# Single swaps in a minibinder against a GCN5-related N-acetyltransferase

The target was a GCN5-related N-acetyltransferase from Cyanophyceae.

Target sequence: MLDLPDQMLTLQTPRLMLRKITIEDAEDIFAYASDPQVTRYTLWDHHQSIQDTYEYLNNIAFKMYRSGRGMKWGIIEKESGKLIGTCSLHTESIHRRAELGYVLAREYWGQGLMTEAAQAAIAFGFHVMHLLRIQAYCAVDNIGSARVLEKSGMQFEGILHNYVFTKNRPWDVKMYAITRSLDFIL

Starting binder: MTRLEQLAALIAEAARRGDRRAVALLFQAWSYLWAGEKLKAEGSPKDLERAKEMFRNTMEYIEKAQEHAGPDPVLDSIYEEVAREAQ

Co-folded model of the target and the binder:
């Protein structure tokens, strides 16, 4: 994926810049990742110290960059220059598909920012990664995330029962996807 | 076709010929153009000024794409339209 300079992997939106995450982002990440309301529906528990954030960076984010099996962006709010969340595509390249994931700091919810970031990541997945399918799921009662996925152009495909196990219990999820025909990319 | 659709078609052509650098450069132009058009549609003085910056970056990446892959009359047309809007 991209044997490209980091500038070529940066995405622009009206209010956001999506760029590769660096170690210097740890404090901004910890600020939202330590909020239990932000992590209510995530697969991971909130960070209890900045050491948890450094472990996330080294073991998940930077590992993804080394492996080339996806892309993870820090979401930078242009007005403040602050990293306010993340957006990712986890790829299964032999199937030309990826799974979209994201998180946003609580004070930025309800402003259309997550949809804006998701739309940019989806465009990158189709145009640059040559994907045919981008999917995402959310907990069945996560209304906010479902709206983000719908406004991003994804279509509901069904409820998957006991799809994830986290926080000591199974969760039902809504599966969404957006697809392109092979002719679109030829 | 809109300018965004024209760029998307050029990206698809670059992808079909295997020119990954052209794909990346054209997508940068697409991304800046998309952001600029959305800001222009919002219409506040601040949004319009930010739109001009996005349009200047659109022009930059069109230039880089043409330096890499050669001139293209569709890119020239987009460049000229965007240049007027970046004033």
């Amino acid at each position: 994926m991209l044997d490209l300079p980091d500038q070529m992997l940066t995405l622009q939106t009206p209010r956001l810049m999506l760029r590769k995450i660096t170690i210097e982002d740890a404090e901004d990440i910890f600020a939202y990742a330590s909020d239990p309301q932000v992590t209510r529906y995530t697969l991971w528990d909130h960070h209890q110290s900045i050491q948890d954030t450094y472990e996330y960076l080294n073991n998940i984010a930077f590992k993804m960059y080394r492996s080339g099996r996806g892309m993870k962006w820090g979401i930078i709010e242009k007005e403040s220059g602050k990293l306010i969340g993340t957006c990712s595509l986890h790829t299964e390249s032999i199937h030309r598909r990826a799974e979209l994931g994201y998180v946003l700091a609580r004070e930025y919810w309800g402003q259309g920012l997550m949809t804006e970031a998701a739309q940019a990541a989806i465009a990158f997945g189709f145009h640059v990664m040559h994907l045919l399918r981008i999917q995402a799921y959310c907990a069945v009662d996560n209304i906010g995330s479902a709206r983000v996925l719908e406004k991003s152009g994804m279509q509901f495909e069904g409820i998957l029962h006991n799809y994830v196990f986290t926080k000591n219990r199974p969760w039902d999820v809504k599966m969404y996807a957006i697809t392109r025909s092979l002719d679109f990319i030829l | 076709m809109t300018r965004l659709e024209q760029l998307a078609a050029l990206i698809a052509e670059a992808a079909r010929r295997g020119d990954r650098r052209a794909v990346a450069l054209l997508f940068q132009a697409w991304s800046y153009l998309w952001a600029g058009e959305k800001l222009k549609a919002e219409g506040s003085p601040k949004d319009l000024e930010r739109a001009k910056e996005m349009f200047r970056n659109t022009m930059e990446y069109i230039e880089k794409a043409q330096e890499h892959a050669g001139p293209d009359p569709v890119l020239d047309s987009i460049y000229e339209e965007v240049a007027r809007e970046a004033q």

Every structure and binding outcome described here came from computation, and none was measured experimentally.

## Mutant 1: A15Y

Binding-wise, the A15Y mutant was predicted to improve on the starting design. On the binder's first helix, A15 had only grazed the target's H130, whereas the tyrosine lay against that loop residue. The larger ring probably spanned a gap that a methyl group could not fill. This mutant became the incumbent.

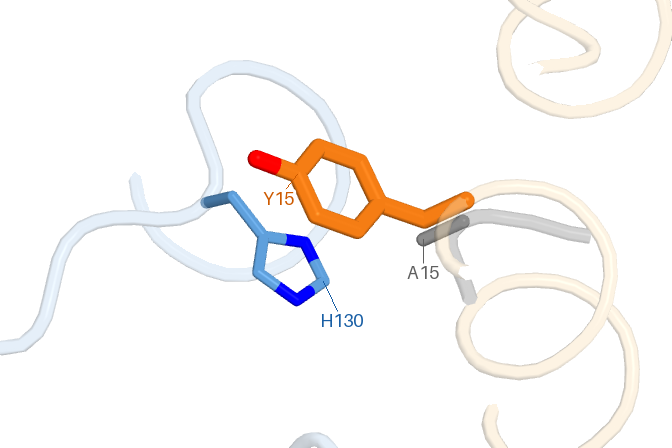
A15Y beside target H130, with the old side chain in gray, the new one in orange and the target residue in blue. In every panel, a dashed line is a polar contact in that particular model; only those that persist from model to model count as bonds in the text.

## Mutant 2: A24L

Predicted binding to the target under A24L was essentially preserved. On binder helix 2, A24 already sat against the target's L4 and M8, and leucine kept both while reaching target V128. Elsewhere, binder F27 picked up target L11, but binder Y61 lost target M8. The site seemed to have room for a larger hydrophobe, with gains and losses perhaps cancelling. The incumbent kept its alanine.

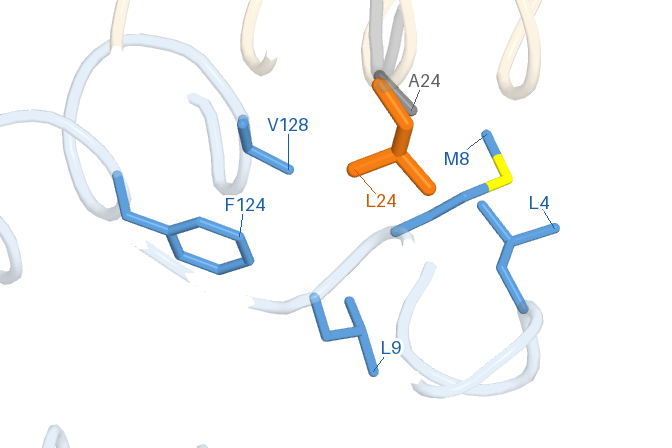
A24L among target residues L4, M8, L9, F124 and V128.

## Mutant 3: Q87R

Computed binding strength for the Q87R mutant seemed level with the incumbent. This is the binder's last residue, in a loop, and neither glutamine nor arginine engaged the target consistently. The added charge apparently had no partner, and the swap was not kept.

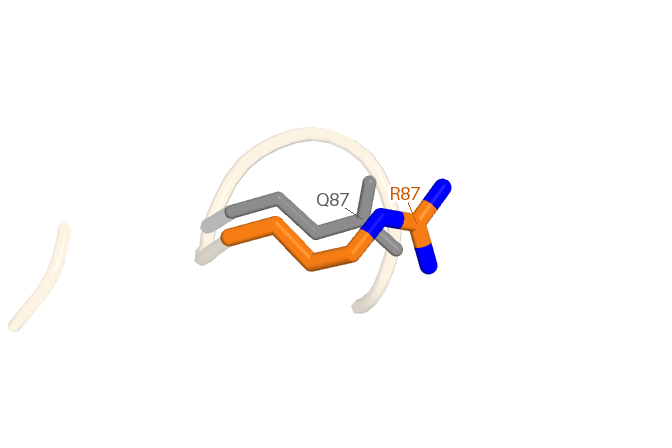
Q87R, with no target residue near enough to be drawn.

## Mutant 4: F27D

In binding terms, the F27D mutant was predicted to be severely impaired. From binder helix 2, F27 had nestled among A123, F124, H127 and V128 on a target helix. The aspartate mutant could not be placed reliably on the target, so there were no new contacts to interpret. Most likely, losing the ring emptied a largely nonpolar site, where a carboxylate would also be costly to strip of water. F27 stayed.

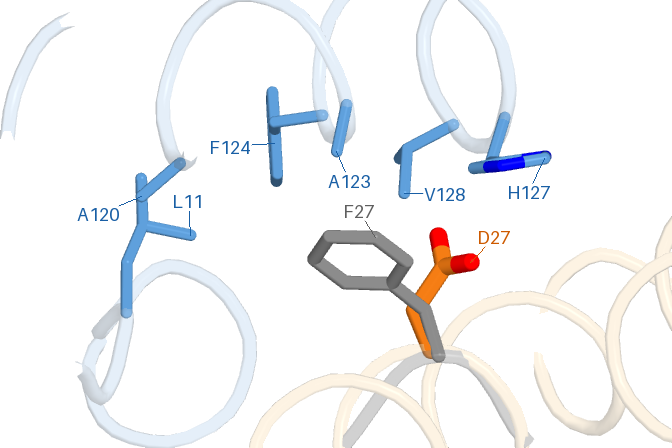
F27D laid onto the incumbent's pose, with target L11, A120, A123, F124, H127 and V128.

## Mutant 5: R16A

Under R16A, modelled binding to the target held roughly steady. R16, on binder helix 1, had hydrogen-bonded to the backbone of target I185 and L186 and leaned on L186. Alanine gave all of that up. Those residues form the very end of the target chain, where mobility and competing water may make such bonds worth little. The incumbent retained R16.

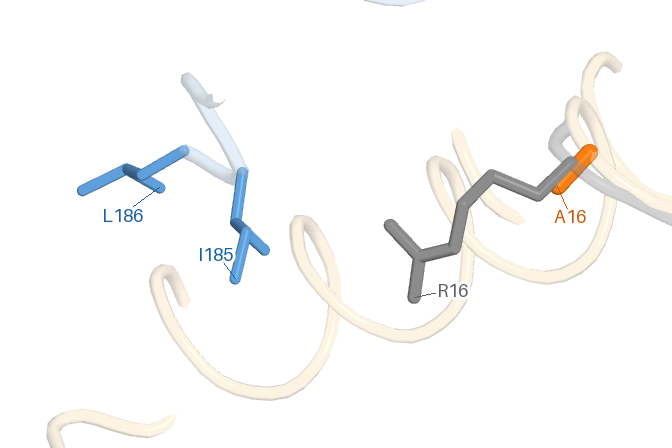
R16A next to target I185 and L186.

## Mutant 6: I11S

Predicted binding strength for the I11S mutant was lower than for the incumbent. On binder helix 1, I11 had rested against target H127, which serine scarcely reached. Binder V23 also lost target V128, although binder F27 gained target L11. A small polar group was presumably a poor replacement for the branched hydrocarbon covering the histidine ring. The swap was dropped.

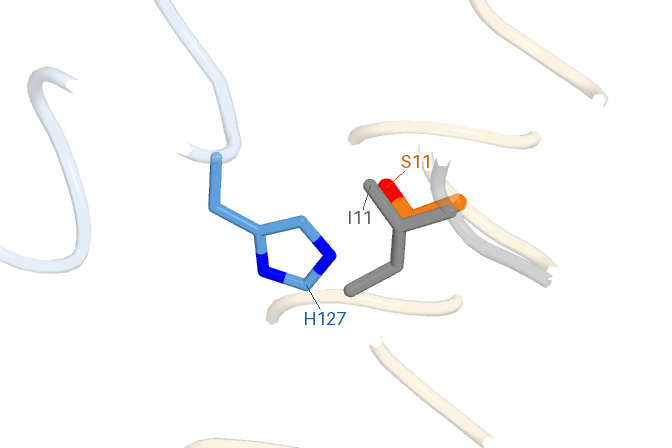
I11S beside target H127.

## Mutant 7: A35E

Binding-wise, the A35E mutant came out far worse in the prediction. A35, on binder helix 2, had fitted against T13 and P14 in a target loop. Glutamate kept both, added target Q12 and formed a salt bridge with target K78, while binder Y61 lost target M8. These contacts alone do not explain so large a fall. One possibility is that crowding and desolvating a charged side chain in a snug spot cost more than the salt bridge returned. Alanine remained.

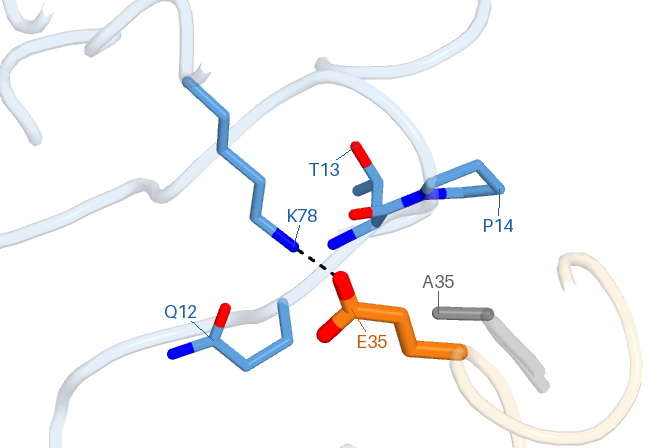
A35E with target Q12, T13, P14 and K78.

## Mutant 8: A12W

Binding to the target under A12W was predicted to suffer heavily. A12, on binder helix 1, had just brushed target F184 and I185. Tryptophan instead met target M1, V128 and H130, hydrogen-bonding to the histidine, and the binder settled into a different position. Binder I11 moved from target H127 to M8, binder Y15 from target H130 to L4, and binder V23 from target V128 to M8. The indole seems to have won its contacts by displacing its neighbours from theirs, and it was not adopted.

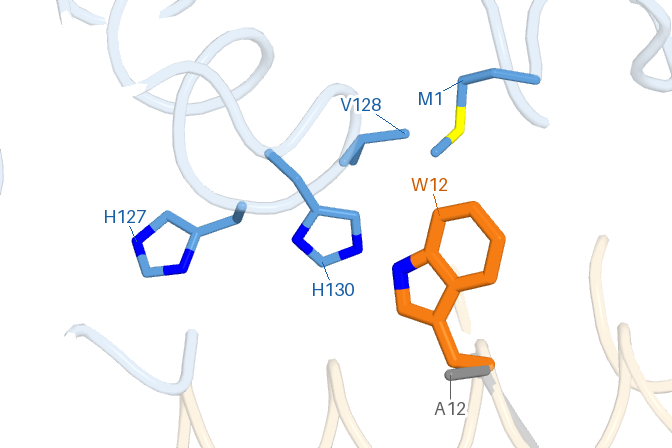
A12W with the old binder laid onto the new pose, showing target M1, H127, V128 and H130.

## Mutant 9: S31I

Modelled binding strength for the S31I mutant was higher than for the incumbent. S31, in the middle of binder helix 2, had hydrogen-bonded to the backbone of target Q12. Isoleucine traded that bond for a nonpolar contact with target A120. Binder A12 also closed in on target I185, while binder V23 lost target V128. Lying one turn from binder F27, the isoleucine plausibly extended the same hydrophobic patch. The incumbent was now A15Y/S31I.

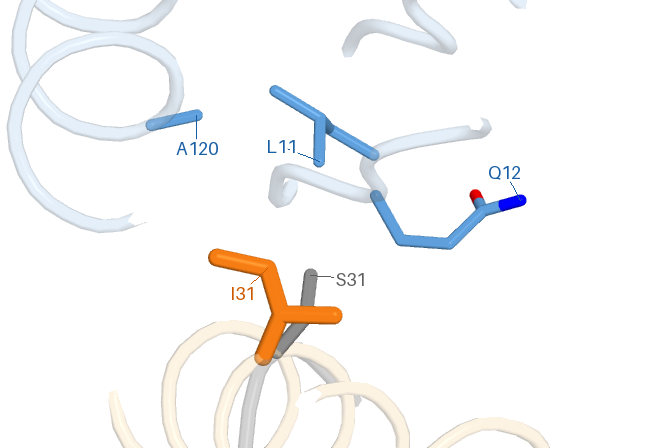
S31I among target L11, Q12 and A120.

## Mutant 10: R20L

As for binding, the R20L mutant was computed to be greatly impaired. In the incumbent, R20 near the start of helix 2 made only glancing contact with target D3. Leucine lodged against target L4, and the binder moved on the target. Binder V23 regained target V128 and binder Q28 engaged target Q12, but the binder's A12, A24 and L25 parted from the target's I185, L4 and M8, respectively. The rearrangement may have mattered more than any direct contact of the arginine. R20 was retained.

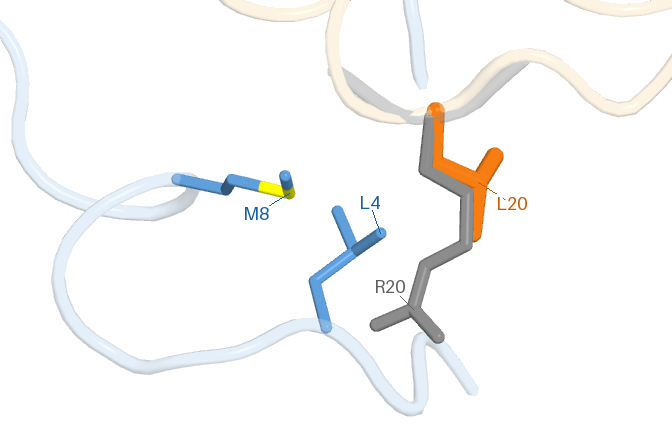
R20L with the old binder laid onto the new pose, showing target L4 and M8.

## Mutant 11: E42W

Binding to the target under E42W was predicted to improve. E42, at the far end of binder helix 2, had no lasting partner on the target. Tryptophan reached target P14 and R15, although binder A12 lost target I185. A broad indole suits both a proline ring and an arginine side chain, so it probably enlarged the interface at its rim. The swap was carried forward, making A15Y/S31I/E42W the incumbent.

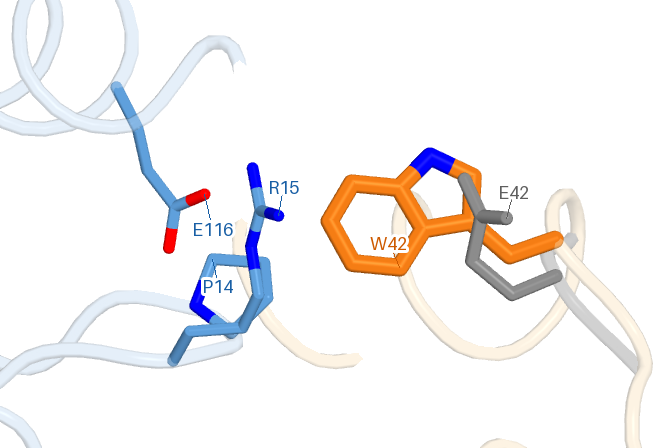
E42W near target P14, R15 and E116.

## Mutant 12: Y32S

Expected binding strength for the Y32S mutant was about that of the incumbent. Y32, on binder helix 2, had lain against target Q12, and serine made no persistent contact in its place. The ring's contact with this polar loop residue apparently contributed little. The incumbent was left as it was.

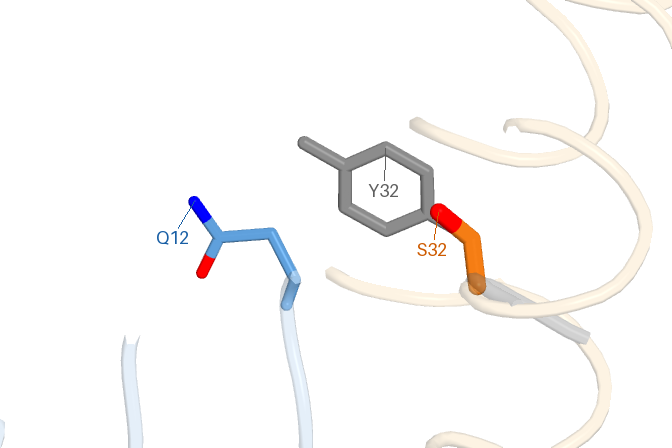
Y32S beside target Q12.

## Mutant 13: R50H

Binding-wise, the R50H mutant was practically unchanged in the model. R50, on binder helix 3, had formed a salt bridge with target E79. Histidine instead hydrogen-bonded to the backbone of target P14 and touched target K78, and the bridge from binder K46 to target E79 disappeared too. Either the new contacts compensated or the ion pairs were worth little to begin with. Arginine stayed.

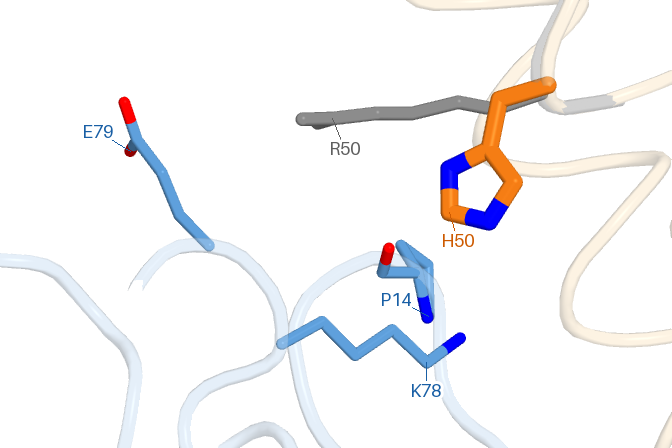
R50H with target P14, K78 and E79.

## Mutant 14: I31E

Under I31E, predicted binding to the target was impaired. Glutamate gave up the isoleucine's contact with target A120, touched target L11 and restored the hydrogen bond to the target's Q12 backbone that serine had made. Binder Y32 also gained a hydrogen bond to target Q12. However, binder Q28 lost its bonds to the backbone of target M8 and T10, and binder Y61 lost target M8. Isoleucine had now outranked both serine and glutamate, suggesting that nonpolar contact mattered more at this helix 2 position than a hydrogen bond. I31 was kept.

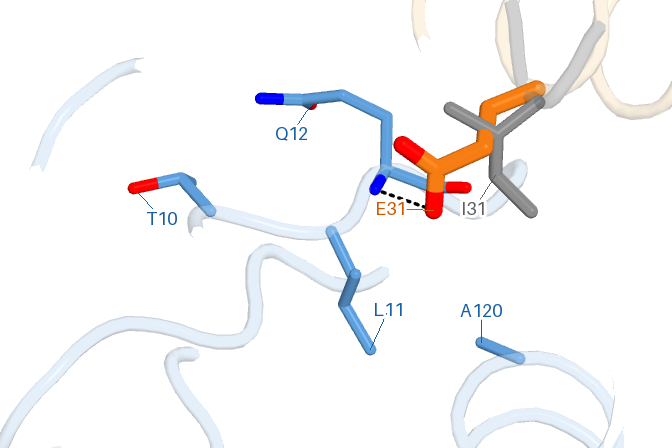
I31E among target T10, L11, Q12 and A120.

## Mutant 15: W34R

Computed binding strength for the W34R mutant seemed on a par with the incumbent. W34, on binder helix 2, had covered target T13, P14 and Q119. Arginine replaced these contacts with a hydrogen bond to target Q119, and binder A35 lost target P14. The contacts do not readily explain this tolerance, though the new bond may have offset some of the lost packing. The swap was not carried forward.

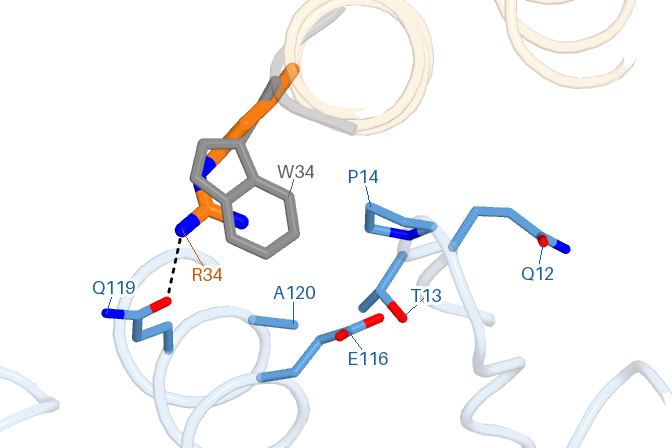
W34R with target Q12, T13, P14, E116, Q119 and A120.

## Mutant 16: I78V

In terms of binding, the I78V mutant was predicted to be much the same. Position 78 lies on binder helix 4, and neither side chain maintained contact with the target. Trimming one carbon there presumably left the binding face alone. The incumbent stood.

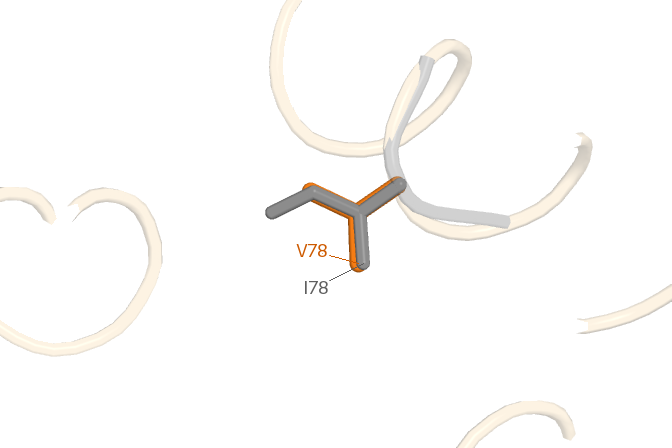
I78V, with no target residue close enough to appear.

## The best design and what the target favors

The best design overall was A15Y/S31I/E42W. It was predicted to bind far better than the starting design, and its interface was modelled with confidence.

Final binder: MTRLEQLAALIAEAYRRGDRRAVALLFQAWIYLWAGEKLKAWGSPKDLERAKEMFRNTMEYIEKAQEHAGPDPVLDSIYEEVAREAQ

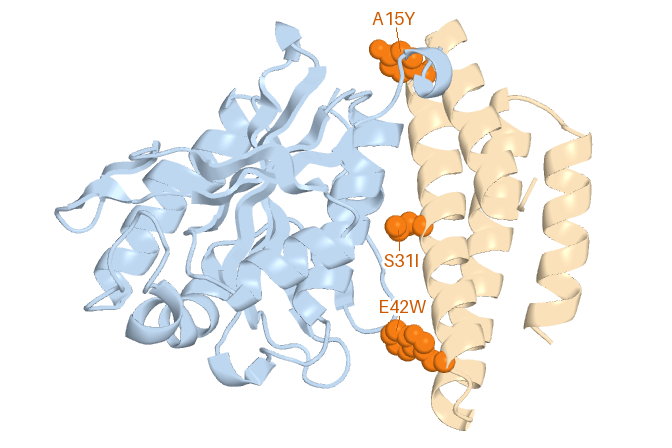
The whole final complex, with the target in pale blue, the binder in pale orange and the side chains of A15Y/S31I/E42W as orange spheres.

The predictions favored an interface built around binder helix 2, with a hydrophobic centre. That meant an aromatic F27 against the target's A123, F124, H127 and V128, and a branched, nonpolar I31 against target A120. Further along, they favored a small A35 against target T13 and P14, and a large aromatic W42 over target P14 and R15. On binder helix 1, hydrophobic I11 and aromatic Y15 covered target H127 and H130, respectively. Binder Q28 hydrogen-bonded to the backbone of target M8 and T10, though it was never swapped to test its worth.

Binder positions 16, 24, 32, 34 and 50 each tolerated the one alternative tried despite touching the target, as did the uninvolved positions 78 and 87. The predictions argued against acidic side chains at binder positions 27, 31 and 35, even where a salt bridge or hydrogen bond resulted, and against shrinking I11 to serine. They also disfavored tryptophan for binder A12 and leucine for binder R20, both of which gained local contacts while moving the binder out of its earlier position.